# Minibinder mutations against an Oscillospiraceae protein adenylyltransferase

Target, protein adenylyltransferase from Oscillospiraceae: MFSKYDVYTTVQSMYCYPDTDVLINKLNIHDKAELKQAEEEFTAVKQMALLQEPIKGRFTKTHLFRIHRFLFEDVYPFAGHIRKEQIRKGDTMFYPPDLIDRELERVFKTIHSKKLLAEQDKEKQIQNLSQTMAELNIIHPFRDGKVTLRYQQNVA

Starting minibinder: MFLKLSPDDRLEILRRARRRQKENGDDSPIELVFLNENGEPVRIEIDGDDSSDDEEIREFLSRIL

Co-folded model of the target and the binder:
Amino acid sequence: MFSKYDVYTTVQSMYCYPDTDVLINKLNIHDKAELKQAEEEFTAVKQMALLQEPIKGRFTKTHLFRIHRFLFEDVYPFAGHIRKEQIRKGDTMFYPPDLIDRELERVFKTIHSKKLLAEQDKEKQIQNLSQTMAELNIIHPFRDGKVTLRYQQNVA
Amino acid sequence: MFLKLSPDDRLEILRRARRRQKENGDDSPIELVFLNENGEPVRIEIDGDDSSDDEEIREFLSRIL
């Protein structure tokens, strides 16, 4: 199982069990592969629940947090909360924690100013949503648990 | 965008997002995880330039939308 994120080169992550790269979790799982499988099973069940009863909300950062909390609250104590730790994957440095809130506000403000919810041209809809998804992914507001696709599904 | 976008449209959004991420130096993949008929998780990784999984991804998107 690959490490999903590099947090630091010399310091223990605040989100992991001591001397490990296993995320602290509510299932008390200390094996990385076992945790990954459990996470996928729990979130897949939660995703199916969202299809039946979407979490209502505006296209906002708060709505994103509620979706992440719903999907991951049974697995991670940090569900629905912006990470407090710098992370990266390979050469990709995600946003500094202190800037996440501001950058999320900017992304959602752009969605409104570009009128994504009212756009009638299919090609432009596709372009705008793909750009928004990529921007949310590089901000990467949570320590783990990608919600971008599931956020798209929920607001549909 | 939402109800009027087909599975093909949604797949195109995912592939363009992955290509945009690569342009921005973002190496993280876009992953889809769903439960199959046996309740087992199946993982599909989206690549902006590799269409070999398109039919399976389209089928998945049609089920969840």
């Amino acid at each position: 199982m690959f490490s999903k994120y590099d947090v630091y080169t010399t310091v223990q992550s605040m989100y992991c069990y001591p001397d490990t790269d296993v995320l602290i979790n509510k299932l008390n799982i200390h094996d990385k592969a076992e945790l990954k499988q459990a996470e996928e099973e729990f979130t897949a069940v939660k995703q199916m629940a969202l299809l039946q009863e979407p979490i209502k909300g505006r296209f906002t950062k708060t709505h994103l947090f509620r979706i992440h909390r719903f999907l991951f609250e049974d697995v991670y104590p940090f569900a629905g909360h912006i990470r407090k730790e710098q992370i990266r994957k390979g050469d990709t440095m995600f946003y500094p924690p202190d800037l996440i809130d501001r950058e999320l506000e900017r992304v959602f403000k752009t969605i409104h100013s570009k009128k994504l919810l009212a756009e009638q041209d299919k090609e432009k809809q596709i372009q705008n949503l793909s750009q928004t998804m990529a921007e949310l992914n590089i901000i990467h507001p949570f320590r783990d648990g990608k919600v971008t696709l599931r956020y798209q599904q929920n607001v549909a | 965008m939402f109800l009027k976008l087909s599975p093909d449209d949604r797949l195109e959004i995912l592939r363009r997002a992955r290509r945009r991420q690569k342009e921005n130096g973002d190496d993280s993949p876009i992953e889809l995880v769903f439960l199959n008929e046996n309740g087992e998780p199946v993982r599909i990784e989206i690549d902006g330039d590799d269409s070999s999984d398109d039919e399976e991804i389209r089928e998945f998107l049609s089920r969840i939308l």

All structures and binding outcomes here are computed predictions, not measurements.

## M1L and L65V

This mutant is a far poorer predicted binder than the starting design, which remains the template. Neither of the binder's terminal residues has a stable target contact beforehand, and the mutant cannot be placed on the target with confidence. The contacts do not explain the loss.

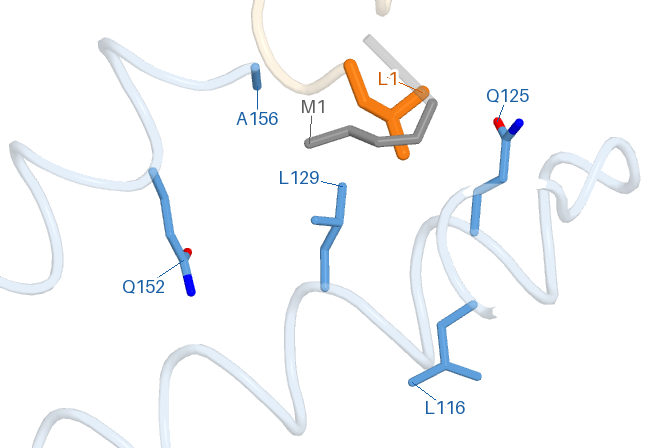
M1L near target L116, Q125, L129, Q152 and A156, with the old side chain gray, the new one orange and target residues blue. Each close-up shows one of several predicted models, with close polar atoms joined by dashes; a bond that most other predictions lack is treated as absent in the text.

## R10S

R10S is predicted to destabilize the complex and is dropped. R10, in the binder's first helix, only grazes target Q152 and A156. With serine there, the binding pose becomes uncertain. The long arginine may support the helix or its placement in a way these light contacts do not reveal.

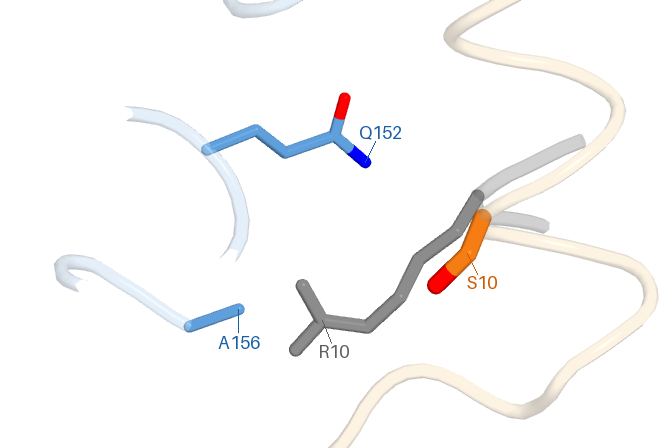
R10S beside target Q152 and A156.

## L14V and Q21I

Predicted binding is reduced, and the template stands. In helix 1, L14 rests against target M133 and L149, while Q21 meets A134 and hydrogen-bonds to N137. No reliable pose emerges for the mutant. Valine has less reach, isoleucine cannot make that hydrogen bond, and both are β-branched and less suited to a helix, so either mutation could be responsible.

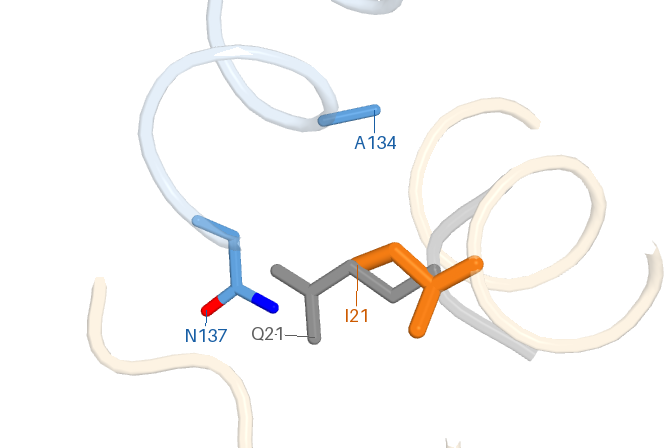
Q21I with target A134 and N137.

## L5F

L5F is predicted to stabilize the complex and becomes the template. In the binder's N-terminal loop, leucine only brushes target K122 and L129, whereas phenylalanine lies against Q125 and I126. The larger ring probably covers this helical surface better. Binder F2 also trades target L117 and A156 for L129, and binder I64 leaves L51.

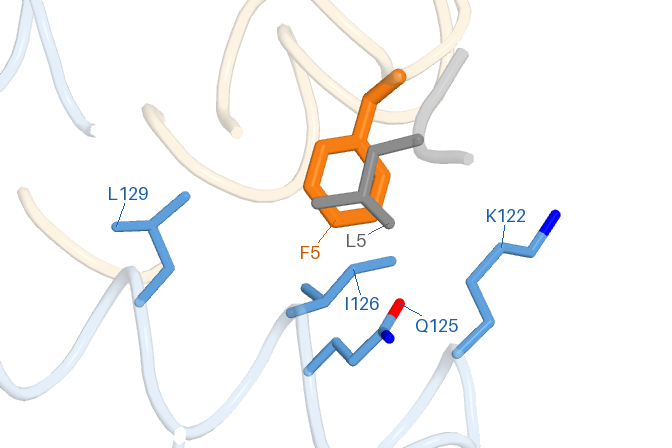
L5F among target K122, Q125, I126 and L129.

## D27E and E31K

The pair is predicted to diminish binding sharply and is discarded. In the template, loop residue D27 makes a backbone hydrogen bond to target T92, and E31 in strand 1 forms a salt bridge with target K4. The mutant's position on the target is unresolved. Reversing the charge opposite a lysine is a plausible cause, though D27E may contribute.

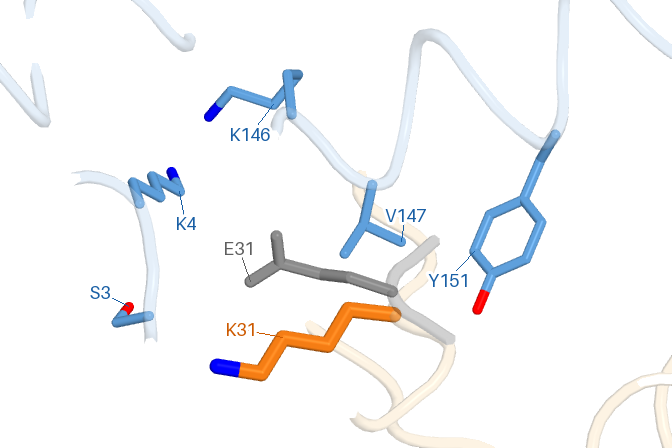
E31K with target S3, K4, K146, V147 and Y151.

## L32I

L32I gives a poorer predicted binder, so leucine stays. In the current template, this strand 1 residue has no persistent target contact, while isoleucine reaches target L149. A new hydrophobic contact would ordinarily help, so the contacts leave this result unexplained.

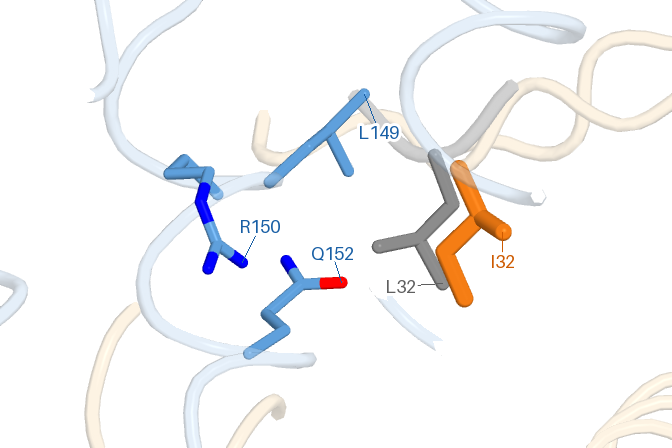
L32I near target L149, R150 and Q152.

## D9A and L35F

Together these are predicted to destabilize the complex, and neither is kept. D9 in helix 1 sits against target K122 and I126 and forms a salt bridge with the lysine. Alanine retains only a faint contact with I126. In strand 1, F35 meets target A44 just as leucine does. The lost charge pair is the more visible cost, but its effect is not isolated.

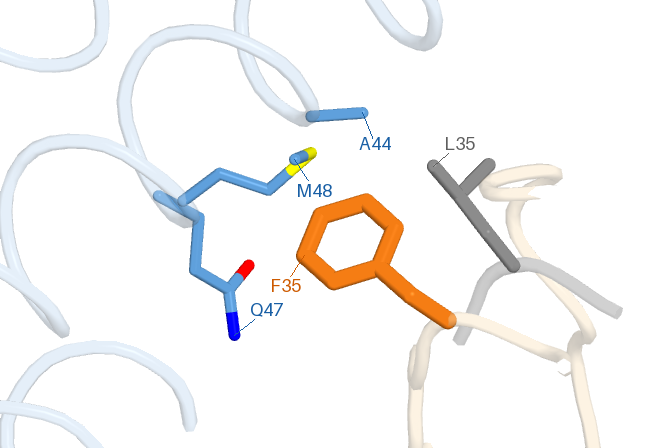
L35F with target A44, Q47 and M48, the old binder superimposed on the new pose.

## L3W, R20F, D26L and R43Y

Predicted binding is essentially unchanged, and the template is retained. W3 hydrogen-bonds to the backbone of target N154, where leucine only skims L51. F20 adds target I138 but gives up arginine's hydrogen bond to Q131. L26 exchanges target T92 for F94 and N137, keeping I138. Y43 meets target E40 and removes a positive charge from beside K36. Binder D27 also loses its backbone bond to target T92, so gains and losses may cancel.

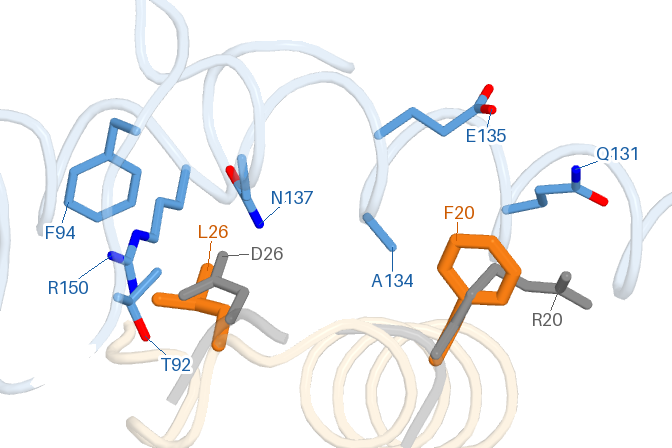
R20F and D26L with target T92, F94, Q131, A134, E135, N137 and R150.

## F5H and L32P

This mutant is a much poorer predicted binder, and is set aside. F5 covers target Q125 and I126, L32 has no lasting contact, and the mutant finds no dependable pose. Histidine is more polar than phenylalanine and may suit the surface of I126 less well. Proline lacks a backbone NH and could disrupt strand 1.

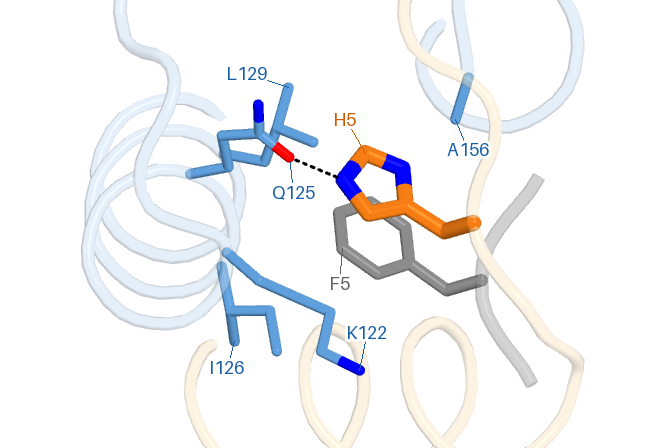
F5H among target K122, Q125, I126, L129 and A156.

## V33D

Predicted binding is improved, making V33D the new template. Valine in strand 1 lies against target E40. Aspartate instead sits loosely near Q47, K146 and R150, and binder E31 gains a salt bridge with target K89. An acidic side chain may favor a strand placement nearer these basic residues, although D33 forms no salt bridge itself.

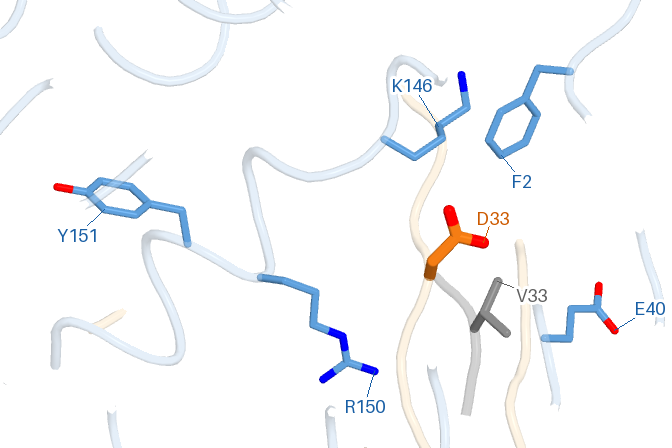
V33D with target F2, E40, K146, R150 and Y151.

## L35R

L35R is predicted to destabilize the complex severely and is rejected. Leucine now nestles against target A44, Q47 and M48. Arginine makes only glancing contact with E40, E41 and A44, without pairing with either glutamate. Binder F34 and P41 also lose target Q153 and A44, respectively. This patch appears to prefer a nonpolar side chain.

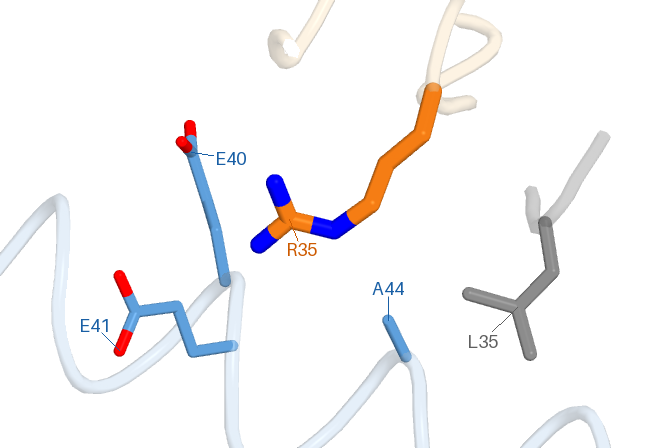
L35R with target E40, E41 and A44, the old binder overlaid on the new pose.

## L3F

Predicted binding is reduced, so L3 is retained. This loop leucine hardly reaches target Q153, whereas phenylalanine settles against L51. Binder R43 gains a salt bridge with target E40, but E31 loses its bridge to K89, F34 leaves Q153 and L35 leaves Q47. The ring may gain its contact at the expense of strand 1.

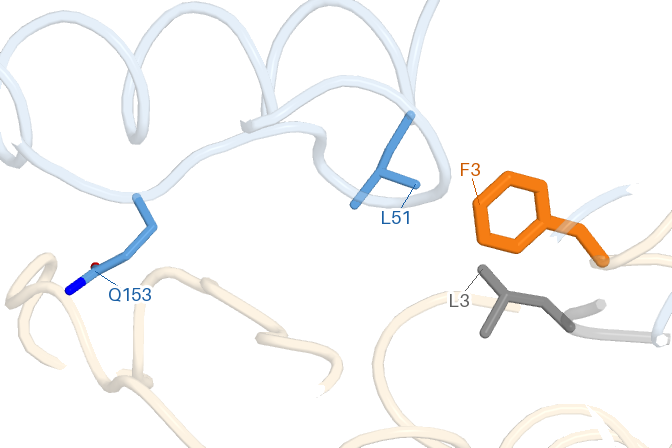
L3F beside target L51 and Q153.

## M1I, E12K, S28T and I30M

These mutations are predicted to diminish binding and are not carried forward. I1 remains loosely placed near target L117 and L129, and K12 meets I126 more closely than glutamate does. In the loop after helix 1, T28 keeps target K89 but lacks serine's F94 contact and backbone hydrogen bond to T92. Position 30 just brushes target N137 either way. The loop changes could matter, but no single mutation can be blamed.

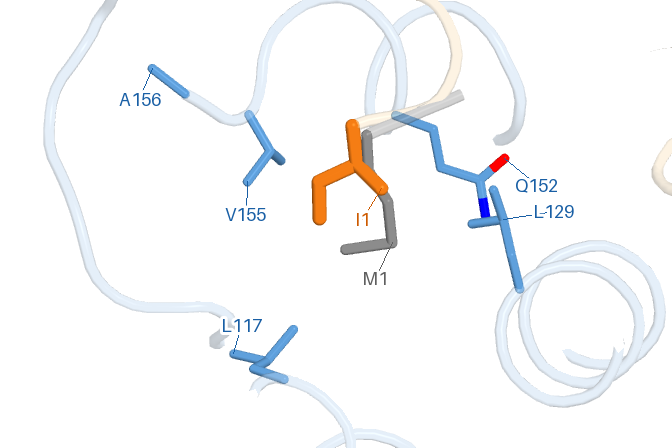
M1I near target L117, L129, Q152, V155 and A156.

## A17Y

A17Y is predicted to diminish binding greatly, and alanine stays. A17 in helix 1 fits against target S130 and M133. Tyrosine keeps both and adds A134 and a hydrogen bond to N137. However, binder L14 loses target M133, Q21 loses A134 and D26 loses I138. The bulky ring probably wedges the helices apart.

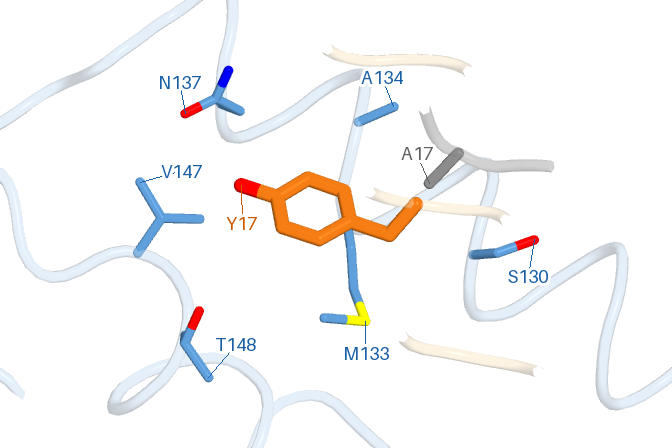
A17Y with target S130, M133, A134, N137, V147 and T148.

## E12R, D26F, I30V and L32V

The combination is predicted to boost binding and becomes the template. E12 only skims target I126, whereas R12 forms a salt bridge with E123. F26 keeps aspartate's contacts with target T92 and I138 and adds F94. The two valines preserve their predecessors' contacts, a light one with target N137 at position 30 and a closer one with L149 at 32. The charge pair and aromatic contact are plausible contributors, but the credit belongs to the set.

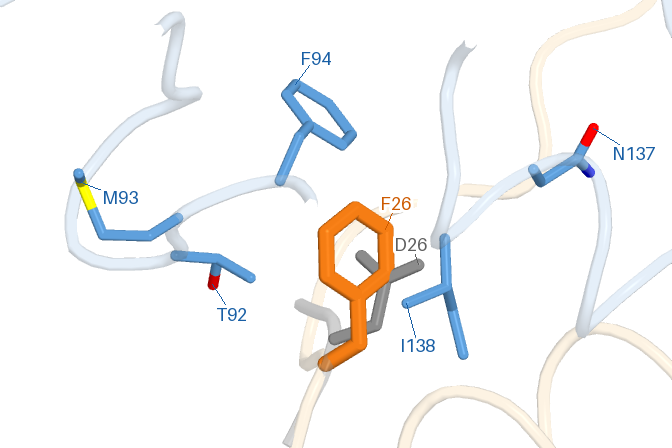
D26F with target T92, M93, F94, N137 and I138.

## F2H

F2H is a poorer predicted binder and is not adopted. Phenylalanine in the N-terminal loop lies against target L129 and Q153, while histidine manages only a slight contact with A156. The smaller, more polar ring seems less able to hold this loop against the hydrophobic L129.

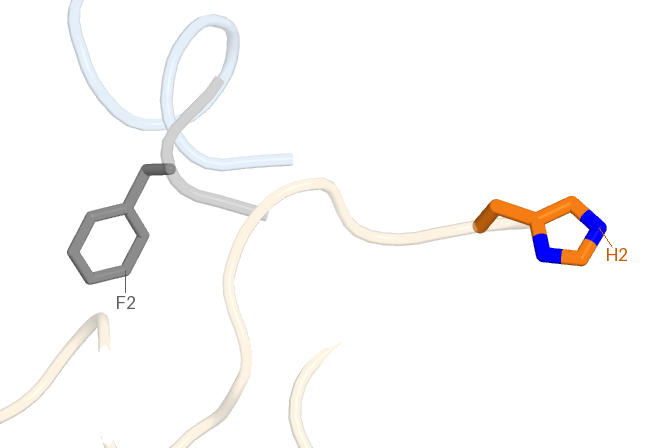
F2H with the old binder superimposed on the new pose and no target residue near enough to draw.

## N24M and S28L

This pair is predicted to stabilize the complex and is taken as the template. Previously, N24 at the end of helix 1 only grazes target I138, and loop residue S28 only grazes T92. M24 now lies along target E135 and I138, and L28 meets T92, F94 and I138. Binder F26 moves from target F94 to Y95. Together, the nonpolar side chains probably bury more of the patch around I138.

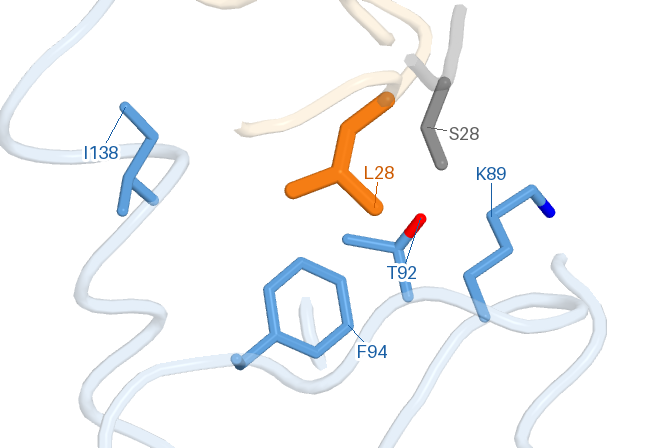
S28L with target K89, T92, F94 and I138.

## A17I, D27E, L35F and L65I

Predicted binding is strongly reduced, and the template stands. I17 adds target A134, but binder L14 loses M133 and I13 loses its backbone hydrogen bond to S130, echoing the apparent crowding with A17Y. E27 gives up a light contact with target T92. F35 keeps only Q47 of leucine's partners, and I65 leaves target M48. Any of these could contribute.

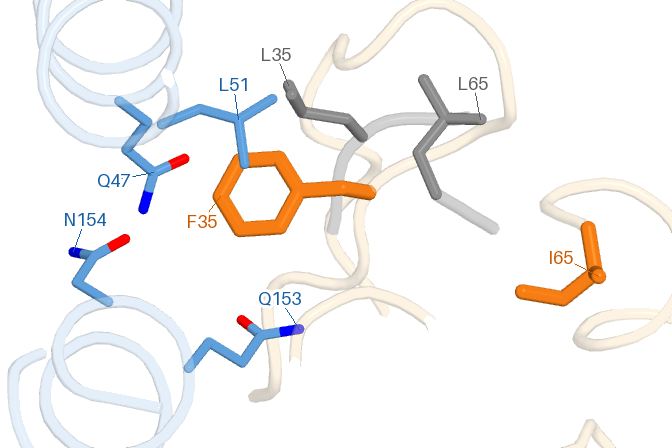
L35F and L65I with target Q47, L51, Q153 and N154, the old binder overlaid on the new pose.

## The best design and what the target favors

The best design carries L5F, E12R, N24M, D26F, S28L, I30V, L32V and V33D. It is a far better predicted binder than the start, with a confidently modelled interface.

Final sequence: MFLKFSPDDRLRILRRARRRQKEMGFDLPVEVDFLNENGEPVRIEIDGDDSSDDEEIREFLSRIL

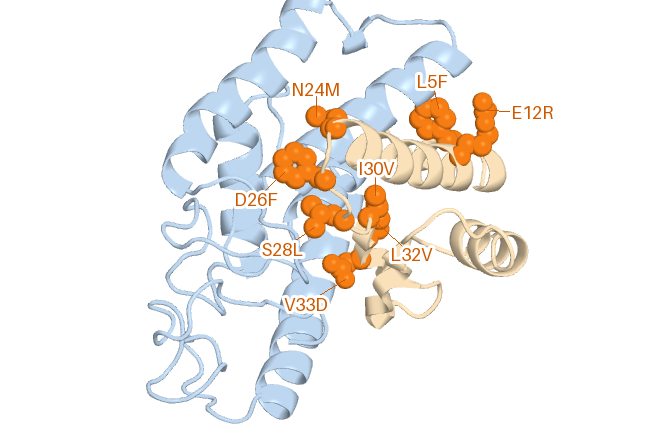
The final complex, with the target pale blue, the binder pale orange and side chains that differ from the start as orange spheres.

The predictions favor binder helix 1 lying closely along the target helix that includes I126, S130 and M133. Nonpolar I13 and L14 supply the packing, and position 17 is best left small. Polar partners surround them: binder D9 with target K122, R12 and R16 with E123, R20 with Q131, and Q21 with N137. In the N-terminal loop, phenylalanine is favored at positions 2 and 5, against target L129 and I126.

Further along the binder, the predictions favor hydrophobic residues at 24, 26 and 28 around target I138, F94 and Y95, although these were introduced only in combinations. Strand 1 does best with acidic residues at 31 and 33, near target K89 and K146, and leucine at 35 against A44, Q47 and M48.

The predictions disfavor bulk at binder position 17, arginine at 35, histidine at 2, phenylalanine at 3 and serine at 10. Removing the negative charge at 9 or reversing it at 31 also looks risky, on evidence from paired mutations. An added contact is a poor guide to predicted binding when it displaces contacts elsewhere.